The target is bacterial 7,8-dihydroneopterin aldolase.

Target sequence: MDKILMKGMQFYGYHGVLQEEQILGQPFIIDIELYLPLSGAGINDSIDQTVHYGMVYEDVKAIVETRRFDLIEALAETIATEVLLNYPIVEEIKVQIQKPQAPVKGIFSYMGVEITRKR

Starting binder: GESERIAEAIIRVLLNPRPGISADEHIERFREELARVLGRPVSEEEVFRLLREHGRAAYFYVLNLRERERQ

All structures and outcomes here come from comparing computed predictions, and none is measured.

## Variant 1: L51T+R70F

As long as it carries L51T+R70F, the binder is predicted to fall far behind the starting design, our first baseline. There, binder Leu51 lies against target Tyr12 and Pro27, and binder Arg70 forms a salt bridge with target Glu20. The variant has no reliable placement on the target. Losing either the hydrophobic bulk or the charge could be responsible.

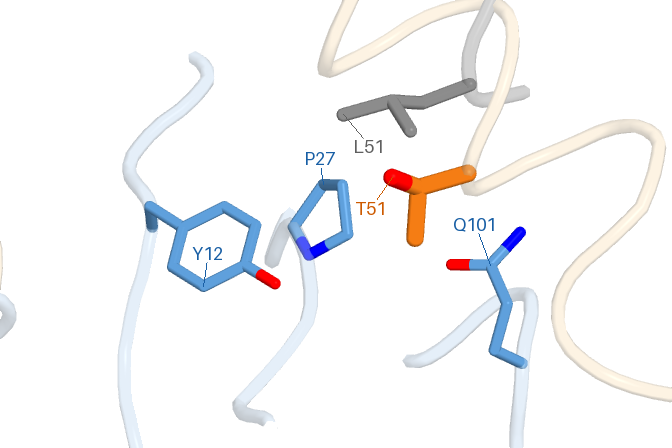
L51T beside target Tyr12, Pro27 and Gln101, with the old side chain gray, the new one orange and target residues blue. Only one of the repeated predictions is pictured each time, with dashes for its possible hydrogen bonds; the text follows the consensus of the predictions, so the two can differ.

## Variant 2: A23Y+I27F+F60Q+L63N

The predicted outcome of A23Y+I27F+F60Q+L63N is a large loss of binding. Binder Ala23 and Ile27 both meet target Tyr12, where two added rings may not fit. Meanwhile, a polar amide replaces binder Phe60, which covers the target's Pro103 to Lys105 loop. With no dependable model of the complex, these possibilities stay unresolved.

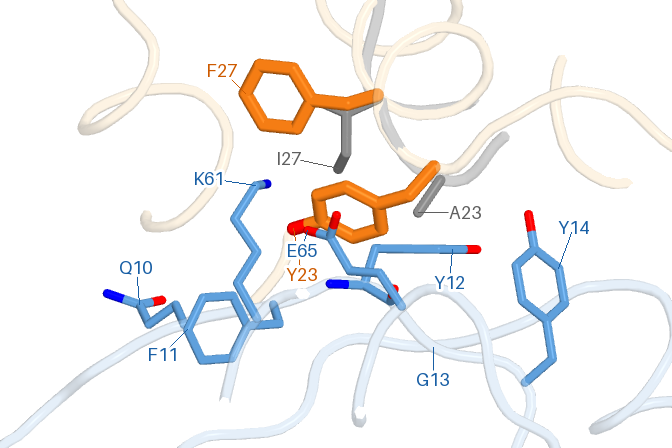
A23Y+I27F laid onto the baseline pose near target Tyr12 and Glu65.

## Variant 3: D24H+R56M

With D24H+R56M, the binder is expected to grip the target far less well. Binder Asp24 pairs with target Lys61, while binder Arg56 hydrogen-bonds to the backbone of target Gly106. A largely neutral histidine and a nonpolar methionine probably replace neither interaction, though the variant's position is too uncertain to check.

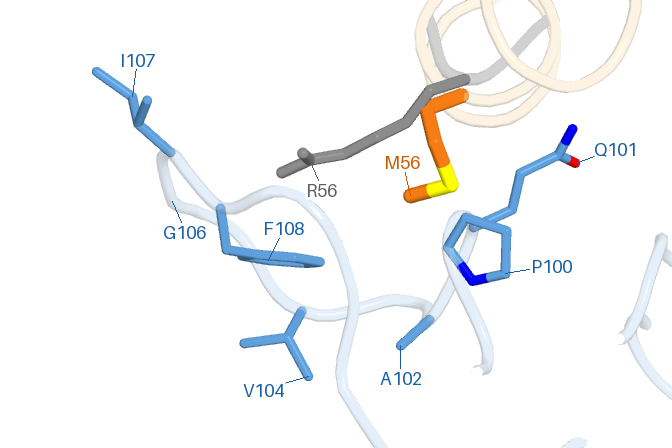
R56M laid onto the baseline pose near target Gln101, Gly106 and Phe108.

## Variant 4: H26Q

What H26Q does to predicted binding is strengthen it. In the binder's second helix, Gln26 still rests on target Tyr12 and bonds to the backbone of target Leu24. It gives up histidine's hydrogen bond to target Tyr12 and its packing against target Tyr14, so the contacts don't explain the gain. H26Q is carried forward into the baseline.

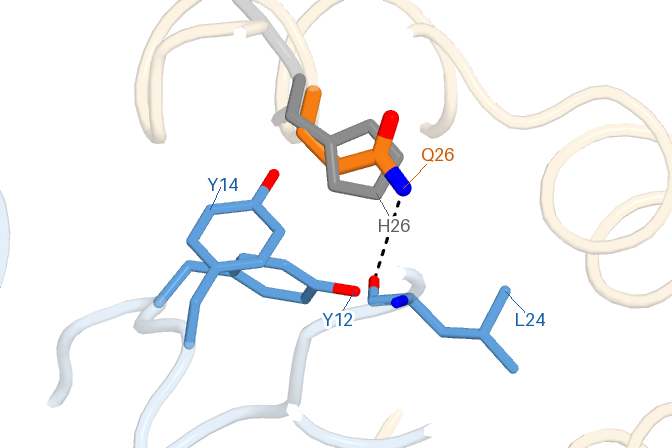
H26Q among target Tyr12, Tyr14 and Leu24.

## Variant 5: R56A

In terms of modelled binding, R56A makes the binder inferior to the baseline. From the binder's third helix, Arg56 now bonds to the backbone of target Val104, Gly106 and Phe108, whereas alanine only grazes target Gln101. This suggests that the target loop needs a side chain long enough to offer it hydrogen bonds.

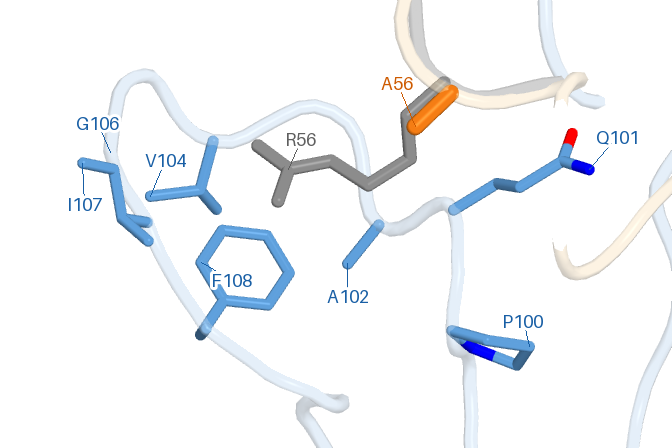
R56A facing target Gln101, Val104, Gly106 and Phe108.

## Variant 6: I21A+Q26I+R56H+F60Y

With I21A+Q26I+R56H+F60Y included, the binder is predicted to underperform the baseline. Binder Ile26 cannot make glutamine's bond to target Leu24, and binder His56 reaches the target backbone only at Val104. Binder Tyr60 sits against target Lys105 instead of Pro103 and Val104, while binder position 21 stays peripheral. The lost hydrogen bonds are a plausible cause, but no edit is isolated.

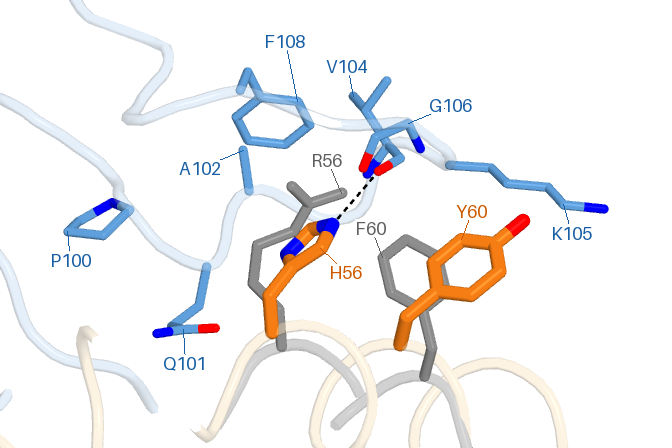
R56H+F60Y near target Gln101, Val104, Lys105 and Phe108.

## Variant 7: I27L+L63E

The computed outcome of I27L+L63E is a loss of binding. Both new side chains keep the old partners, binder Leu27 against target Tyr12 and binder Glu63 against target Glu20. The latter puts two negative charges together, a likely cost. Binder Arg56 also loses its bond to the backbone of target Phe108.

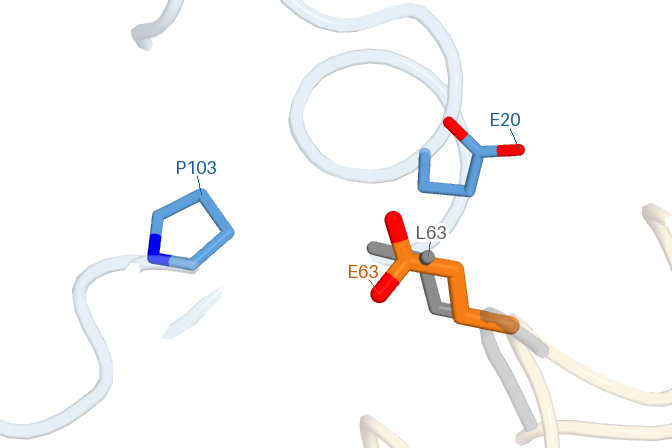
L63E beside target Glu20 and Pro103.

## Variant 8: F30W

With F30W, the binder's predicted grip is about the same. In the second helix, binder Trp30 preserves the packing against target Tyr12 and adds a hydrogen bond to it, while binder Leu14 settles onto target Leu24. The larger ring seems tolerated, but the extra contacts bring no clear benefit, and the baseline keeps Phe30.

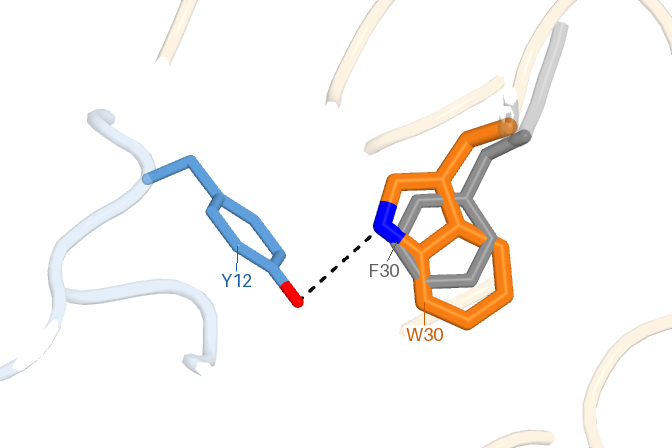
F30W against target Tyr12.

## Variant 9: F30W+F48Y+L51R+L63N

What F30W+F48Y+L51R+L63N does to modelled binding is weaken it severely. No trustworthy complex emerges. F30W is neutral alone, so suspicion falls on its companions. Binder Phe48 and Leu51 share the patch around target Tyr12 and Pro27, where burying a hydroxyl or a charge could be costly, though L63N may also contribute.

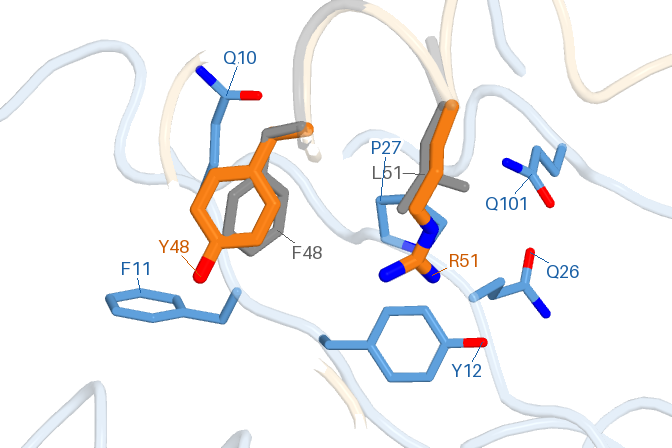
F48Y+L51R laid onto the baseline pose near target Gln10, Phe11, Tyr12 and Pro27.

## Variant 10: L14Q+F30H+F60N+R66I

For predicted binding, L14Q+F30H+F60N+R66I leaves the binder far inferior to the baseline. Binder His30 and Asn60 hardly reach target Tyr12 and Pro103, respectively, which the phenylalanines covered. Binder Gln14 stays marginal, Ile66 meets target Glu20, and binder Leu51 comes off target Pro27. Trading hydrophobic rings for smaller polar groups probably loosens the interface.

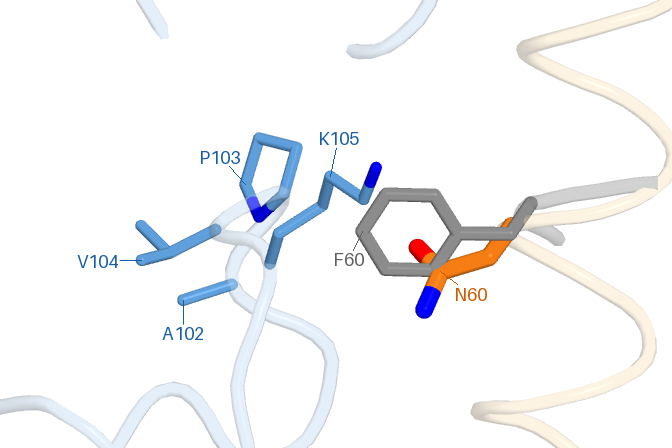
F60N beside target Pro103, Val104 and Lys105.

## Variant 11: R56G+F60Y

As long as R56G+F60Y is present, the binder is expected to trail the baseline badly. It cannot be placed with confidence. Glycine removes the binder side chain that bonds to the target's Val104 to Phe108 loop, and may destabilize the third helix too. The added hydroxyl of binder Tyr60 could also disturb packing against target Pro103.

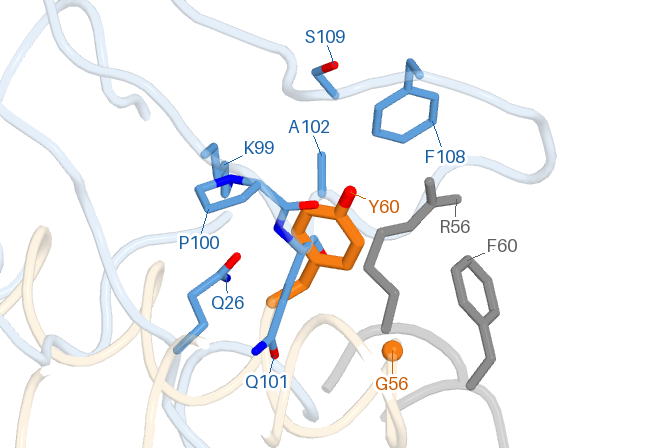
R56G+F60Y laid onto the baseline pose near target Gln101, Ala102 and Phe108.

## Variant 12: D24H+R70P

The predicted outcome of D24H+R70P is essentially no change in binding, and the baseline stands. Neither new residue holds a steady contact. Removing binder Asp24 from beside target Glu65 may relieve repulsion and offset the lost salt bridge between binder Arg70 and target Glu20, or both may matter little. In hindsight, R56M looks the likelier problem in variant 3, although the background differs.

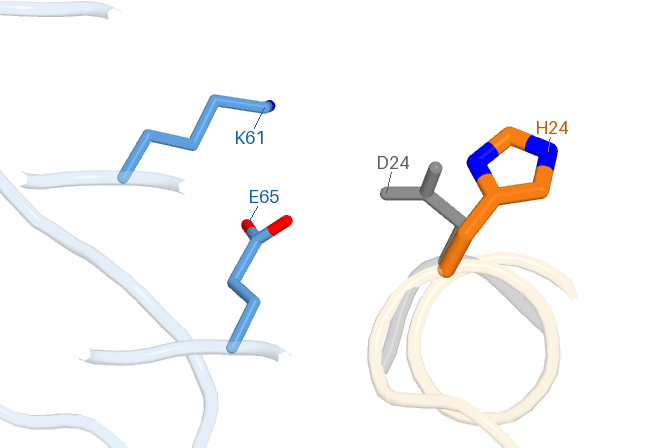
D24H near target Lys61 and Glu65.

## Variant 13: L14F+L51F+F60I+R70E

With L14F+L51F+F60I+R70E, the modelled grip on the target is worse. Binder Phe14 gains packing against target Leu24, but binder Phe51 loses target Tyr12 and the backbone hydrogen bond to target Gln101. Binder Ile60 only brushes target Pro103, and binder Glu70 brings a like charge near target Glu20. Any of these could outweigh the added packing.

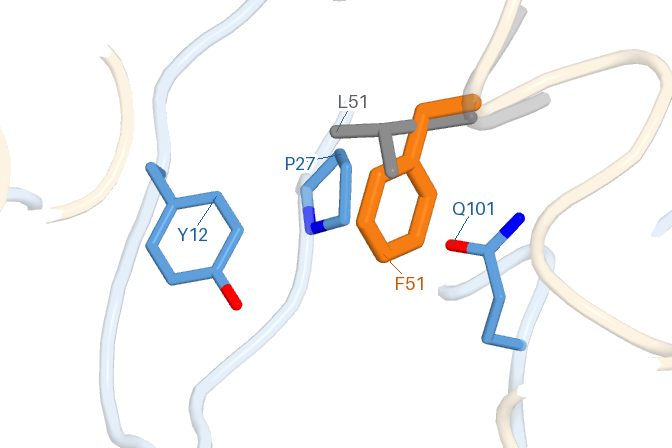
L51F among target Tyr12, Pro27 and Gln101.

## Variant 14: F60L+R66L

What F60L+R66L does to computed binding is improve it. Binder Leu60 holds on to target Pro103, while binder Leu66 lies against target Leu24, replacing an arginine that scarcely reached the target. Binder Leu14 joins it there, suggesting a small hydrophobic cluster, and binder Tyr59 gains a hydrogen bond to target Gln26. Neither edit can be credited alone, and both enter the baseline.

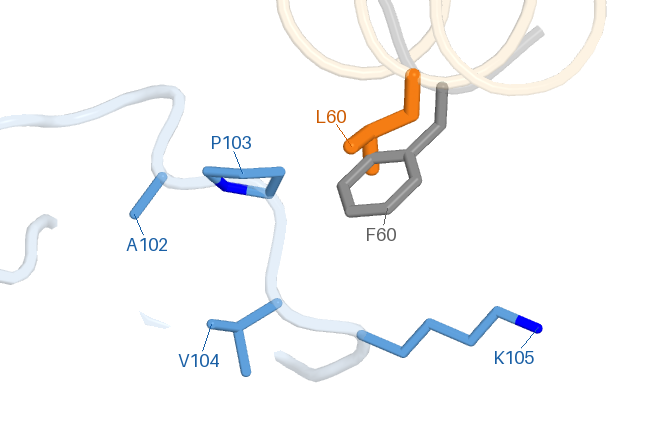
F60L alongside target Pro103, Val104 and Lys105.

## Variant 15: I21L+L51V

In terms of predicted binding, I21L+L51V puts the binder below the baseline. Binder Leu21, in a loop, remains at the fringe. Binder Val51 keeps target Pro27 and the backbone bond to target Gln101 but loses target Tyr12. Since phenylalanine also loses that contact, leucine's particular shape may matter more than hydrophobicity alone.

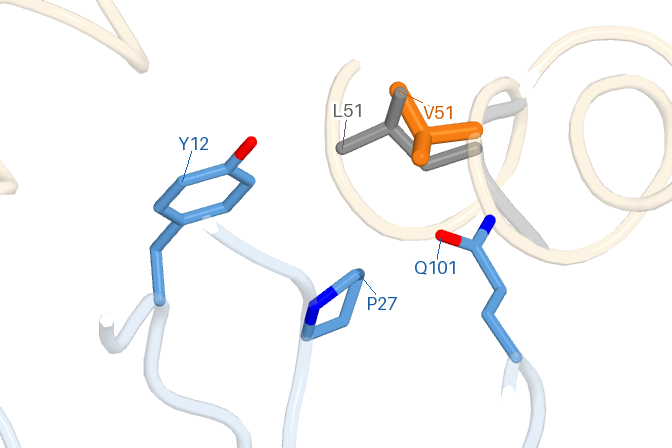
L51V beside target Tyr12, Pro27 and Gln101.

## Variant 16: F30Y+R52I+R56Q+L63V

With F30Y+R52I+R56Q+L63V included, the binder is predicted to outbind the baseline. Binder Tyr30 adds a hydrogen bond to target Tyr12. Binder Ile52 keeps arginine's contacts with target Ile29 and Pro100 and adds target Gln10 and Pro27, a largely nonpolar surface that should suit it. Binder Gln56 still bonds to the backbone of target Ala102 and Val104, though not Gly106, so a positive charge appears unnecessary there. Binder Val63 keeps leucine's partners. The individual contributions are unknown, and all four edits are carried forward.

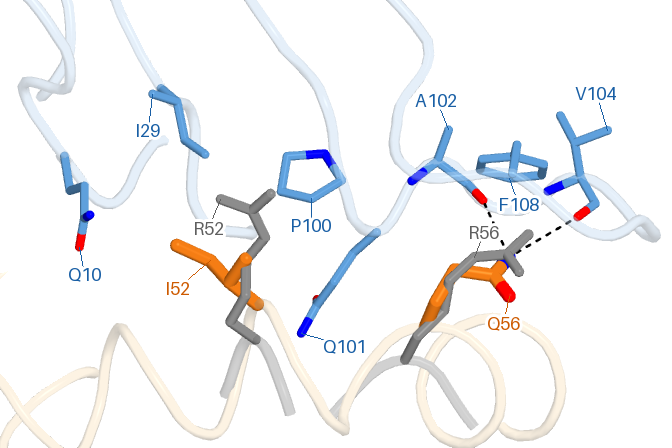
R52I+R56Q among target Gln10, Ile29, Pro100, Ala102 and Val104.

## Variant 17: V63T

The computed outcome of V63T is no real change in binding. Binder Thr63 touches target Glu20 and Pro103 just as valine does. The two side chains have nearly the same shape, and this spot apparently accepts a hydroxyl. The baseline retains Val63.

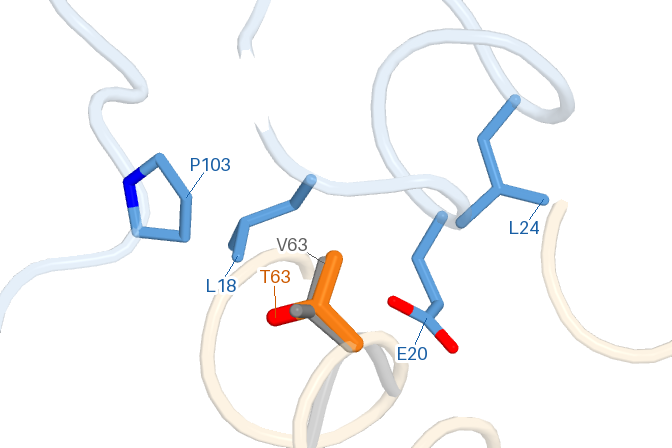
V63T near target Glu20 and Pro103.

## Variant 18: L14A+V62N

With L14A+V62N, the binder is predicted to hold the target far more weakly. In the first helix, binder Ala14 barely reaches target Leu24, which leucine covered, and binder position 62 only skims it before and after. Binder Gln26 and Ile21 lose their hydrogen bonds to the target, and binder Leu51 leaves target Pro27. Such scattered losses suggest that one or both replaced residues help position the binder's helices.

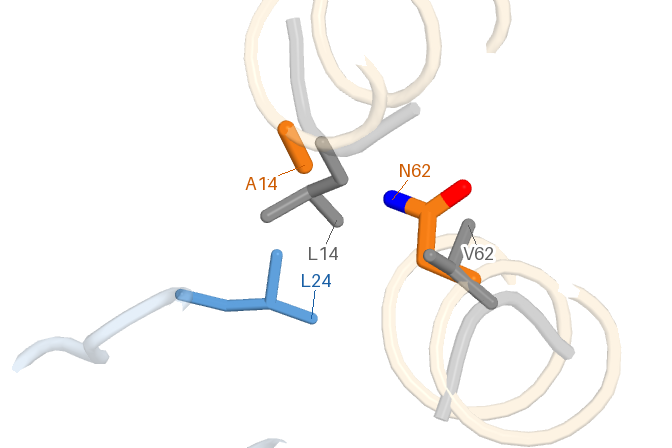
L14A+V62N around target Leu24.

## Variant 19: E67N

What E67N does to predicted binding is leave it much as it is. Binder Asn67, like glutamate, rests against target Glu20 and hydrogen-bonds to it through the backbone. That bond presumably depends little on which side chain the binder has here, and the edit is not kept.

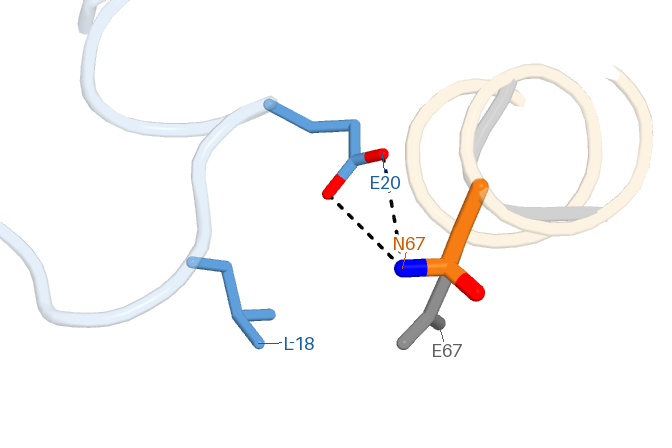
E67N near target Leu18 and Glu20.

## The resulting design

The best design is variant 16, which carries H26Q+F30Y+R52I+R56Q+F60L+L63V+R66L and is predicted to bind far better than the start, in a confidently modelled complex.

Its sequence: GESERIAEAIIRVLLNPRPGISADEQIERYREELARVLGRPVSEEEVFRLLIEHGQAAYLYVVNLLERERQ

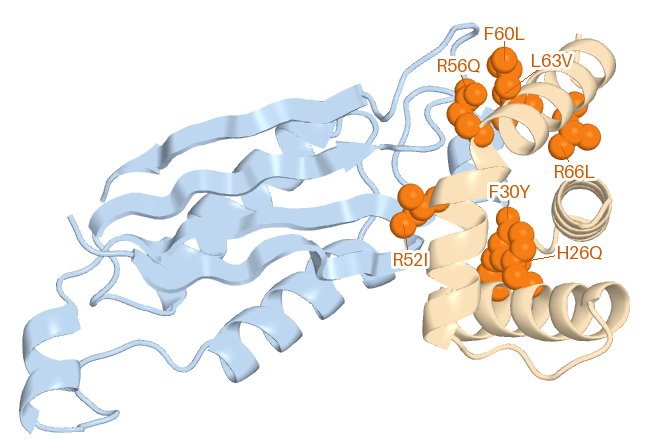
The whole final complex, with the target pale blue, the binder pale orange and side chains that differ from the start as orange spheres.

## What the target wants

The predictions favor a binder that surrounds target Tyr12 and Pro27 with well-fitted, mostly hydrophobic side chains. On the binder, that means Ala23 and Ile27, a phenylalanine, tyrosine or tryptophan ring at 30, and Phe48, Leu51 and Ile52. They also favor binder leucines at 14 and 66 against target Leu24, and at 60 against target Pro103, with binder Tyr59 spanning both patches. Many of these preferences are inferred from grouped edits.

The favored polar contacts go largely to the target's backbone: glutamine at binder position 26 for target Leu24, and a long hydrogen-bond donor, glutamine or arginine, at binder position 56 for the loop around target Val104. Binder positions 24, 67 and 70 appear more forgiving, and 63 accepts valine or threonine.

The predictions argue against cutting binder position 56 short and, less directly, against reshaping binder Leu51, crowding positions 23 and 27 with rings, putting small or small polar residues at 14, 30 or 60, and introducing a negative charge at 63 or 70 beside target Glu20.